# Nanobody design against a Streptomyces DUF6221 family protein

Target, a DUF6221 family protein from Streptomyces: MDDLVRWLGEQLDEDERIAKAATPGPWHARDDGVVSDDGVHWPVAYTDARLGSADVVHISEHDPTRLFNEITFKCKLHAWALNSLRREAPDQVEMVIRLIAETYRHRPGYREEWRA

Starting nanobody, numbered sequentially rather than by an antibody scheme: QVQLVETGGGLVQTGGSLRLSCKASGRTSDINTVGWFRQAPGKERDFVAKIDLVVDLTTYADSVKGRFTISRDNASNMVYLLMNNLKPEDTAVYYCAASEAMLLTRVGVADFDYWGQGTQVTVSS

Predicted complex (target, then binder):
């Protein structure tokens, strides 16, 4: 549990860092790529003509601003769980931590024994 | 968009106590972490303590553990640093800092988005 809690905190922190460093959203699909509408319409990515329109839409819908909100939610839930482990029955809280960690199961250092 | 103002600095004798205050104003609803840093003359800004604004989880630098306590008051948007058993090596300008991130494990200067102007703490022999 201590290793899981620490490792998950590191993954969430890394996600926060990546999202804050990226070109802010909203992102939008264009004919030849993905652009940011932070007031200047800067290109975020150019696309190959072979890239399907569904891929461009998927990329544009997962801009860092939207993702930061989701990452922040996970961080708050993790902090709540960590604080509760100090004070309450840990088994129910442990399940919450394991479920959050499953969203990072393909990252280096994930251990399959952590699976919920 | 977020302004931070530190108060409570001053001159104190070795072994004494001070309480620093940080008042946040502006768009404070997006702030999730507040911390304190300090900078001694000729040195870099070093982490002192931080607290999250969700469940009050605290982190301290090793050099201040057991002597300093960070806390907050939701009603007033205030964060406090109670400094007990002060030593001459605690002499520094103390800065309040805030981040929109939760910063679960990170304590770096680059991790904080907003900074106050600083308040001087001087600990005499």
């Amino acid at each position: 549990m201590d290793d899981l809690v620490r490792w998950l905190g590191e993954q969430l922190d890394e996600d926060e860092r990546i999202a804050k460093a990226a070109t802010p959203g909203p992102w939008h699909a264009r004919d030849d790529g993905v652009v940011s509408d932070d007031g200047v319409h800067w290109p975020v990515a150019y696309t190959d003509a072979r890239l399907g329109s569904a891929d461009v839409v998927h990329i544009s819908e997962h801009d860092p601003t939207r993702l930061f909100n989701e990452i922040t939610f996970k961080c708050k839930l993790h902090a709540w769980a960590l604080n509760s482990l100090r004070r309450e029955a840990p088994d129910q809280v442990e399940m919450v931590i394991r479920l959050i960690a499953e969203t990072y199961r393909h990252r280096p250092g994930y251990r399959e024994e952590w699976r919920a | 968009q977020v302004q931070l103002v530190e108060t409570g600095g001053g001159l104190v004798q070795t072994g004494g106590s001070l309480r620093l205050s940080c008042k946040a104003s502006g768009r404070t609803s997006d702030i999730n972490t507040v911390g304190w840093f300090r900078q001694a003359p000729g040195k870099e800004r070093d982490f002192v303590a931080k607290i999250d604004l969700v469940v009050d989880l605290t982190t301290y630098a090793d050099s201040v553990k057991g002597r300093f306590t960070i806390s907050r008051d939701n009603a007033s948007n205030m964060v406090y640093l109670l400094m007990n058993n002060l030593k001459p090596e605690d002499t520094a300008v103390y800065y309040c800092a805030a981040s929109e991130a939760m910063l679960l494990t990170r304590v770096g200067v680059a991790d904080f988005d907003y900074w106050g102007q600083g308040t001087q703490v001087t600990v005499s022999s």

All structures and effects on binding described here are computed, and none has been tested experimentally.

## 1. Leu104Phe + Arg106Leu

This pair of CDR3 mutations is predicted to be harmful. In the starting design, Leu104 rests against the target's Gly9, Leu12, Cys75 and His78, while Arg106 hydrogen-bonds to target Asp13 and forms a salt bridge with Glu16. A leucine side chain can do neither, which may matter, but the variant has no reliable pose to confirm this.

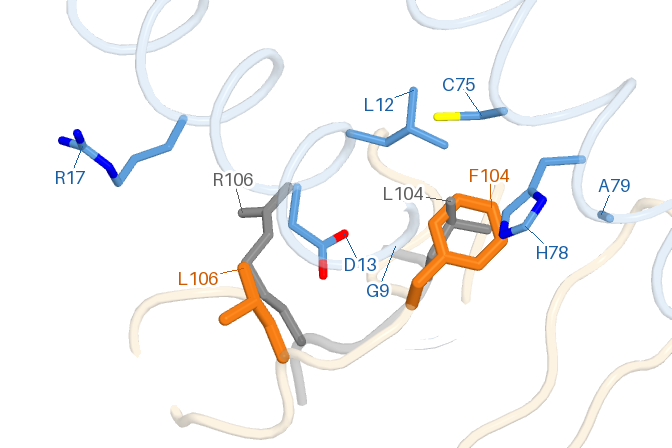
Leu104Phe and Arg106Leu near target Leu12, Asp13 and Cys75, with old side chains gray, new ones orange and target residues blue. The close-ups each come from a single predicted structure, whose polar contacts are dashed; the text counts only contacts that most of the models share.

## 2. Val55Ile + Leu57Phe + Leu103Phe

Predicted affinity falls sharply with these mutations. In CDR2, Val55 originally touches the target's Ala79, Trp80 and Asn83, and Leu57 touches Leu82. CDR3's Leu103 bonds to target Glu16 through its backbone. Each replacement is bulkier, so crowding is plausible, although the model cannot place this variant with confidence.

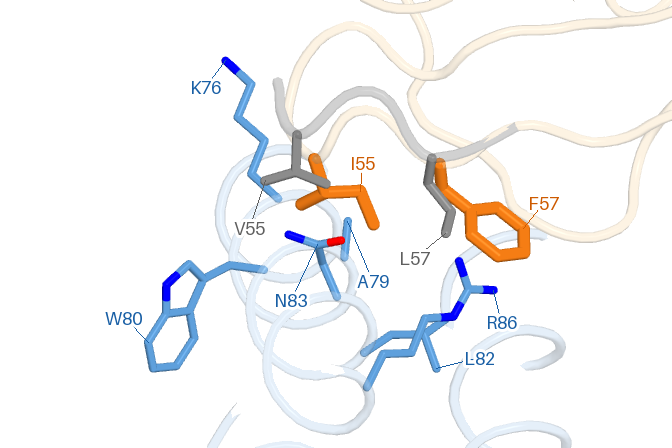
Val55Ile and Leu57Phe near target Ala79, Trp80 and Leu82, with the variant laid onto the earlier pose.

## 3. Leu57Asp + Ala101Phe + Thr105Val

This variant is expected to hurt binding. Asp57 puts a charge where the binder met the target's nonpolar Leu82, and Phe101 adds a large ring where alanine touched Glu16. Valine resembles Thr105 in shape but lacks the hydroxyl that hydrogen-bonds to target Asp13. With no dependable pose, any of these could be responsible.

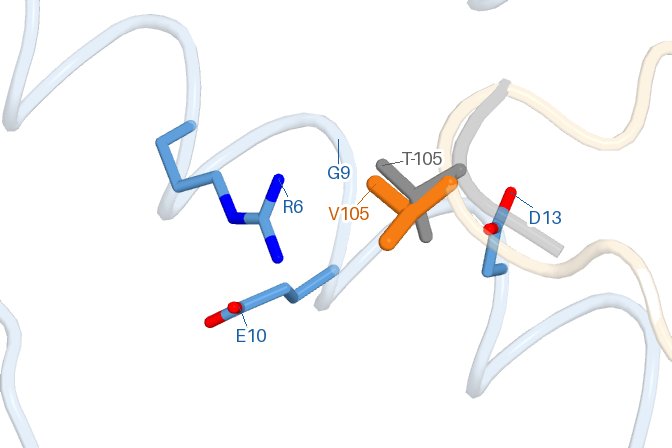
Thr105Val beside target Gly9, Glu10 and Asp13.

## 4. Ala101Ser + Arg106Tyr + Asp113Lys

These mutations are predicted to be strongly deleterious. They remove the charge pairing of Arg106 with target Glu16 and of Asp113 with target Lys20, and Lys113 could repel that lysine. Ser101 also makes a small nonpolar contact polar. Electrostatics is a reasonable suspect, but the new binding geometry is unresolved.

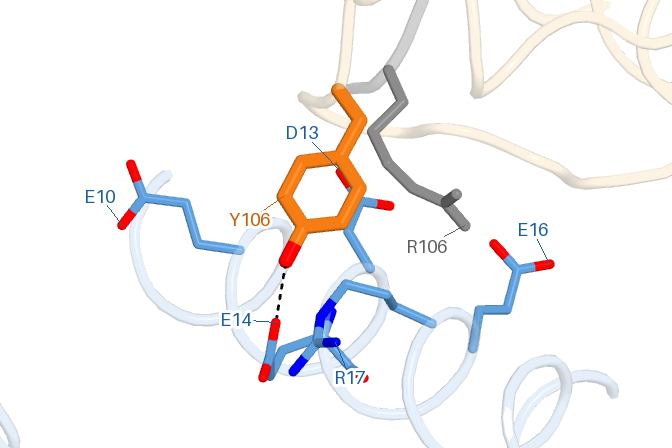
Arg106Tyr near target Asp13, Glu16 and Arg17.

## 5. Glu100Gln + Leu104Tyr

Predicted affinity drops with this pair. Binder Glu100 only grazes the target's Lys20 and Phe68, whereas Leu104 sits in a largely nonpolar patch between helices. A tyrosine hydroxyl may be hard to accommodate there, though no trustworthy pose emerges and the lost charge at 100 could also count. The starting design remains the running best.

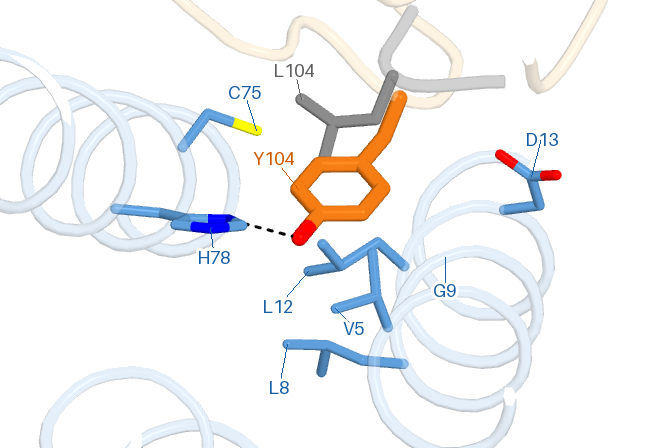
Leu104Tyr among target Gly9, Leu12, Cys75 and His78.

## 6. Ala101Leu + Leu104Phe + Arg106Leu

This combination is predicted to be highly beneficial and becomes the running best. Where Ala101 reached only target Glu16, Leu101 also meets Lys20 and Phe68. Phe104 keeps Gly9, Leu12, Cys75 and its backbone bond to Asp13, leaves His78, and adds packing against Asp13, Glu16 and Ile71. Leu106 simply leans on Asp13. The pose shifts, moving binder Val55 from Trp80 and Asn83 toward Cys75 and Lys76.

The only difference from variant 1 is Ala101Leu, so that mutation turns a predicted loss into a large gain in this background. Its longer side chain probably anchors the loop against Phe68 and the hydrocarbon part of Lys20.

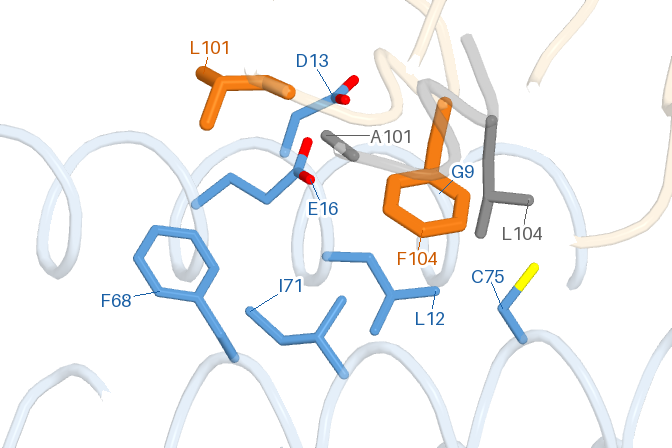
Leu104Phe and Ala101Leu with target Leu12, Glu16, Phe68, Ile71 and Cys75.

## 7. Val54Glu + Glu100Trp + Phe104Ile

These changes are expected to hurt badly. Ile104 gives up the flat ring that spans the target's Gly9, Leu12, Ile71 and Cys75, and Trp100 adds bulk at a marginal contact with Lys20. Glu54 might in principle pair with target Lys76, which Val54 touches, but no convincing pose forms. Losing the ring is one possible cause.

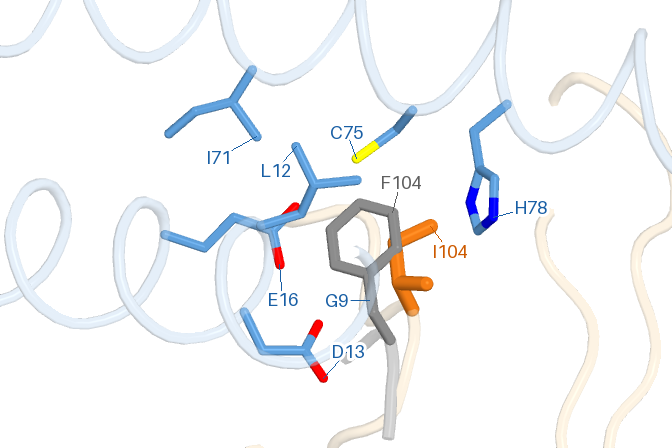
Phe104Ile amid target Gly9, Leu12, Ile71 and Cys75.

## 8. Val55Gln + Glu100Met

The pair is predicted to be very harmful. Binder Val55 lies against the target's Cys75, Lys76 and Ala79, a surface that may not suit a longer, polar glutamine. Met100 also removes a negative charge near target Lys20. The variant's placement is too uncertain to tell these effects apart.

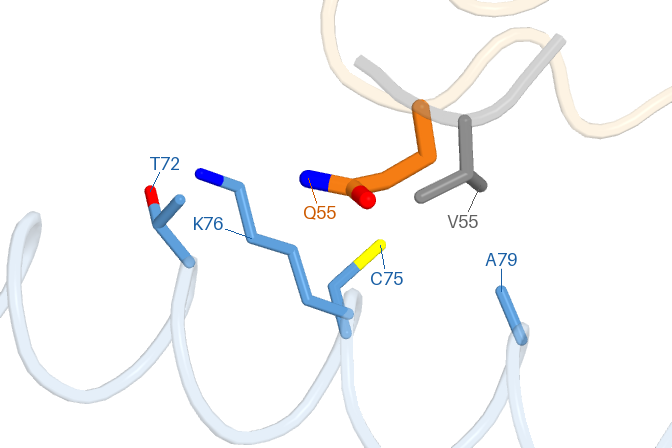
Val55Gln next to target Cys75, Lys76 and Ala79.

## 9. Leu101Met + Leu106Gln + Asp113Leu

Predicted affinity falls steeply here. Met101 keeps the target's Glu16 and Lys20 but trades Phe68 for Arg17, and Gln106 only brushes Asp13. Binder position 113 has no persistent contact before or after. Despite new contacts from Glu100 and Met102, Leu103 loses its backbone bond to target Glu16 and Phe104 stops touching that residue, suggesting a less well seated loop.

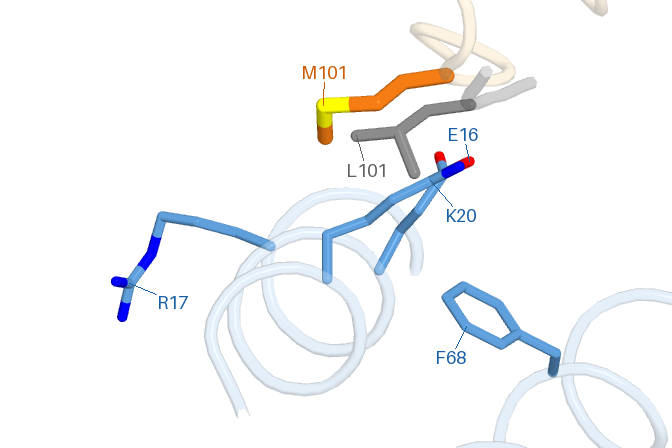
Leu101Met with target Glu16, Arg17, Lys20 and Phe68.

## 10. Asn32Lys + Met102Leu

This variant is predicted to be helpful and takes over as the running best. In CDR1, Lys32 just reaches target Phe68, where asparagine made no lasting contact. Leu102 preserves methionine's backbone bond to Glu16 and its contact with Cys75, while Phe104 loses its packing on Asp13. These small differences do not explain the gain, though leucine's lower flexibility might contribute.

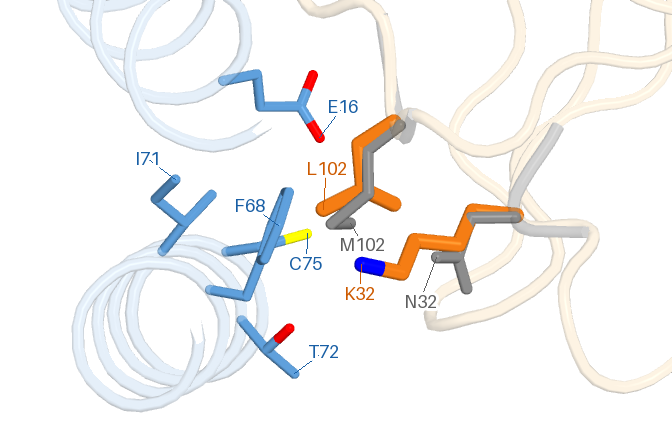
Met102Leu and Asn32Lys near target Glu16, Phe68 and Cys75.

## 11. Val34Met + Asp52Asn

These mutations are predicted to be neutral, so variant 10 stays the running best. CDR1 position 34 stays clear of the target, and Asn52 in CDR2 gains only a faint contact with Cys75. Binder Leu102 picks up packing on target Glu16 as Phe104 loses it, and Leu106 adds a backbone bond to Asp13. Both mutations appear peripheral.

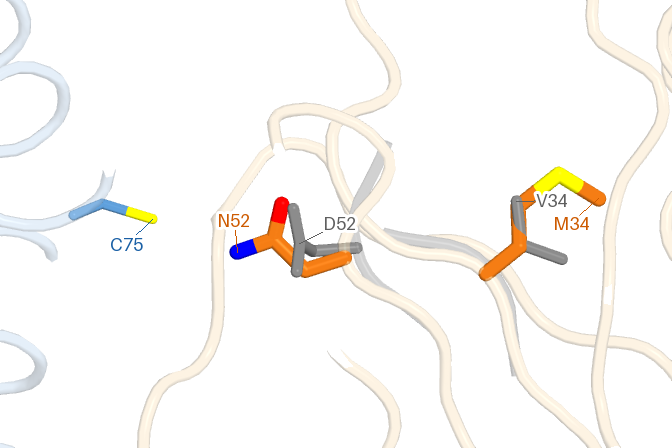
Asp52Asn and Val34Met, shown with target Cys75.

## 12. Val55Ala + Leu102Ile

Predicted affinity rises, making this the running best. Ala55 retains the target's Cys75 and Lys76 but releases Ala79, which binder Leu57 now touches, and Val54 gains Cys75. Ile102 keeps the backbone bond to Glu16 and the Cys75 contact, and also packs against Glu16. A smaller residue at 55 may let CDR2 settle closer, but either mutation could account for the improvement.

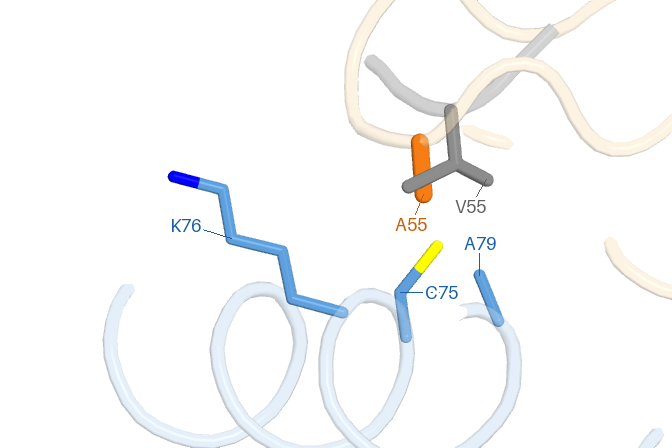
Val55Ala facing target Cys75, Lys76 and Ala79.

## 13. Val54Ile + Ile102Arg

This pair is predicted to be strongly deleterious. Arg102 forms a salt bridge with target Glu16 and a hydrogen bond with Thr72, yet both it and Ile54 lose contact with Cys75. Binder Leu101 also leaves Phe68, and Leu103 loses its backbone bond to Glu16. The new polar interactions apparently fail to make up for the disturbed packing.

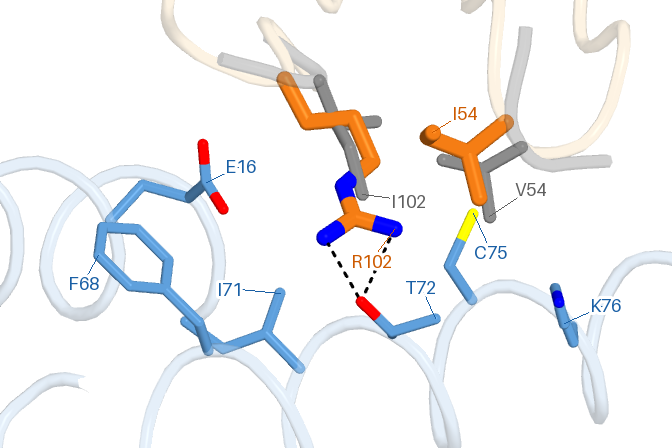
Ile102Arg and Val54Ile around target Glu16, Thr72, Cys75 and Lys76.

## 14. Asp52Tyr + Leu101Ile + Leu103Ile

The variant is expected to hurt considerably. Tyr52 adds a ring where aspartate skims target Cys75. Isoleucine branches closer to the backbone than leucine, which could spoil the fit of 101 against target Glu16, Lys20 and Phe68, or disturb the backbone bond from 103 to Glu16. Without a credible pose, these remain guesses.

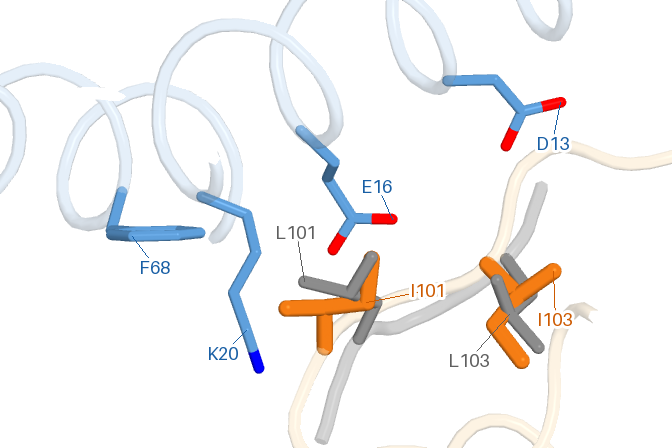
Leu101Ile and Leu103Ile near target Glu16, Lys20 and Phe68, with the variant overlaid on the earlier pose.

## 15. Leu101Ala + Phe104Leu

Restoring these starting residues is predicted to be very harmful. The binder adopts a different pose, in which Ala101 has left the target's Glu16, Lys20 and Phe68 and scarcely reaches Asp13. Leu104 lies against Val5, Leu8, Leu12 and His78, without its backbone bond to Asp13. Together, Leu101 and Phe104 seem to hold CDR3 in register.

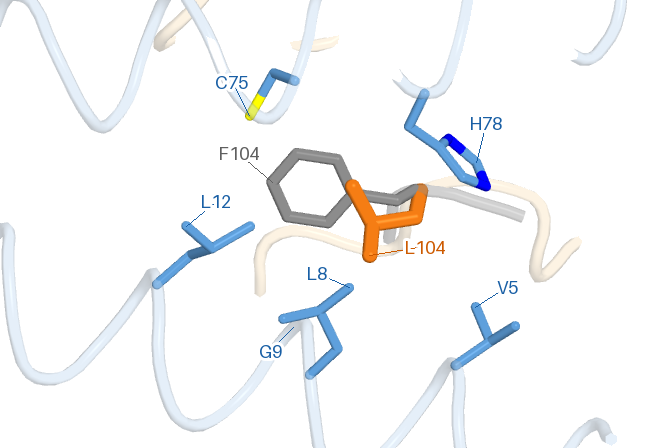
Phe104Leu near target Val5, Leu8, Leu12 and His78, with the old binder laid onto the new pose.

## 16. Glu100Tyr + Leu106Arg

This pair is predicted to be harmless but brings no gain, and is not kept. Binder Glu100 forms a salt bridge with target Lys20 in the running best, whereas Tyr100 makes no stable contact. Arg106 rests on Asp13 as leucine does, without regaining its original bridge to Glu16. Unless the effects cancel, neither side chain is critical here.

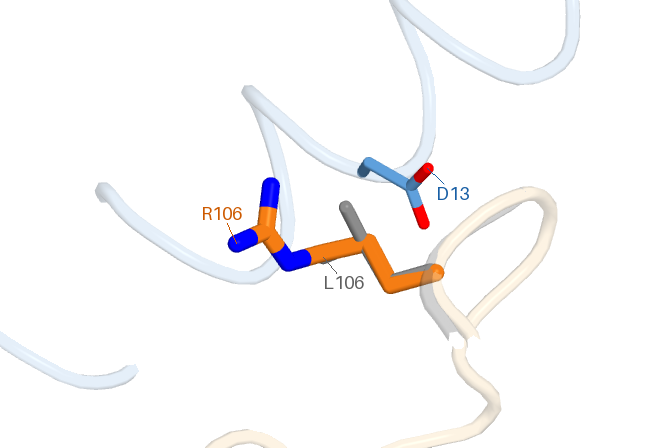
Leu106Arg beside target Asp13.

## 17. Phe104Leu + Thr105Asn

Predicted affinity falls a long way. Leu104 keeps the target's Gly9, Leu12 and Cys75 but misses Glu16 and Ile71. Asn105 bonds to the backbone of target Arg6, giving up threonine's side-chain bond to Asp13 and its contact with Glu10. Binder Val54 and Ala55 also lose Cys75, and Ala55 loses Lys76, suggesting that a poorer CDR3 fit unsettles CDR2.

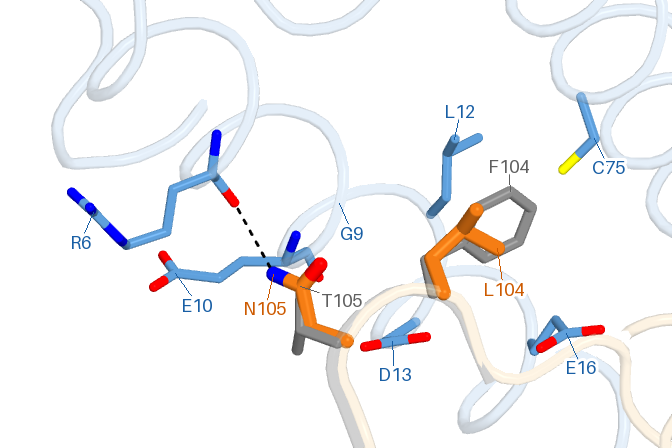
Phe104Leu and Thr105Asn with target Arg6, Gly9, Leu12, Asp13 and Cys75.

## What the predictions favor

Variant 12 is the best overall, with a confidently modeled interface and much higher predicted affinity than the start. It carries Asn32Lys + Val55Ala + Ala101Leu + Met102Ile + Leu104Phe + Arg106Leu.

Final sequence: QVQLVETGGGLVQTGGSLRLSCKASGRTSDIKTVGWFRQAPGKERDFVAKIDLVADLTTYADSVKGRFTISRDNASNMVYLLMNNLKPEDTAVYYCAASELILFTLVGVADFDYWGQGTQVTVSS

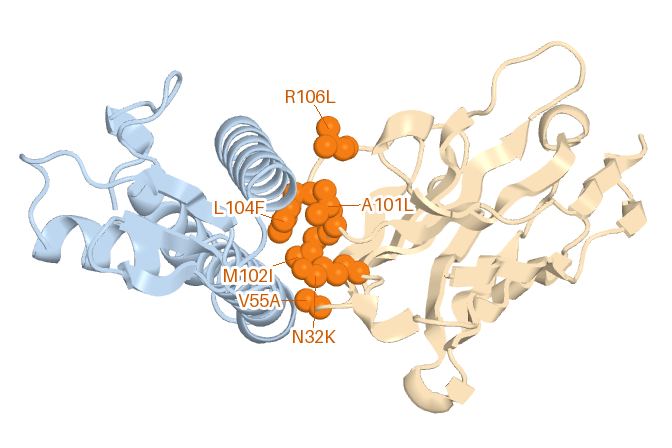
The final complex, with the target pale blue, the binder pale orange and side chains that differ from the start as orange spheres.

The predictions favor a largely hydrophobic CDR3 laid across the target's helices. Leucine at binder position 101, reaching target Lys20 and Phe68, has the most direct support. It works alongside phenylalanine at 104, which covers Gly9, Leu12, Ile71 and Cys75, and isoleucine or leucine at 102 against Cys75.

The target's acidic residues are met mainly by the binder's backbone: 102 and 103 bond to Glu16, and 104 and 105 to Asp13, helped by the Thr105 hydroxyl. In CDR2, compact nonpolar residues at 54 and 55 suit target Cys75 and Lys76, with Leu57 on Ala79. Binder positions 100 and 106 look more tolerant.

The models argue against replacing Leu101, Phe104 or Thr105, enlarging 54 or 55, and trading nonpolar packing for a salt bridge. Because every variant combines mutations, most of these single-position preferences remain inferences.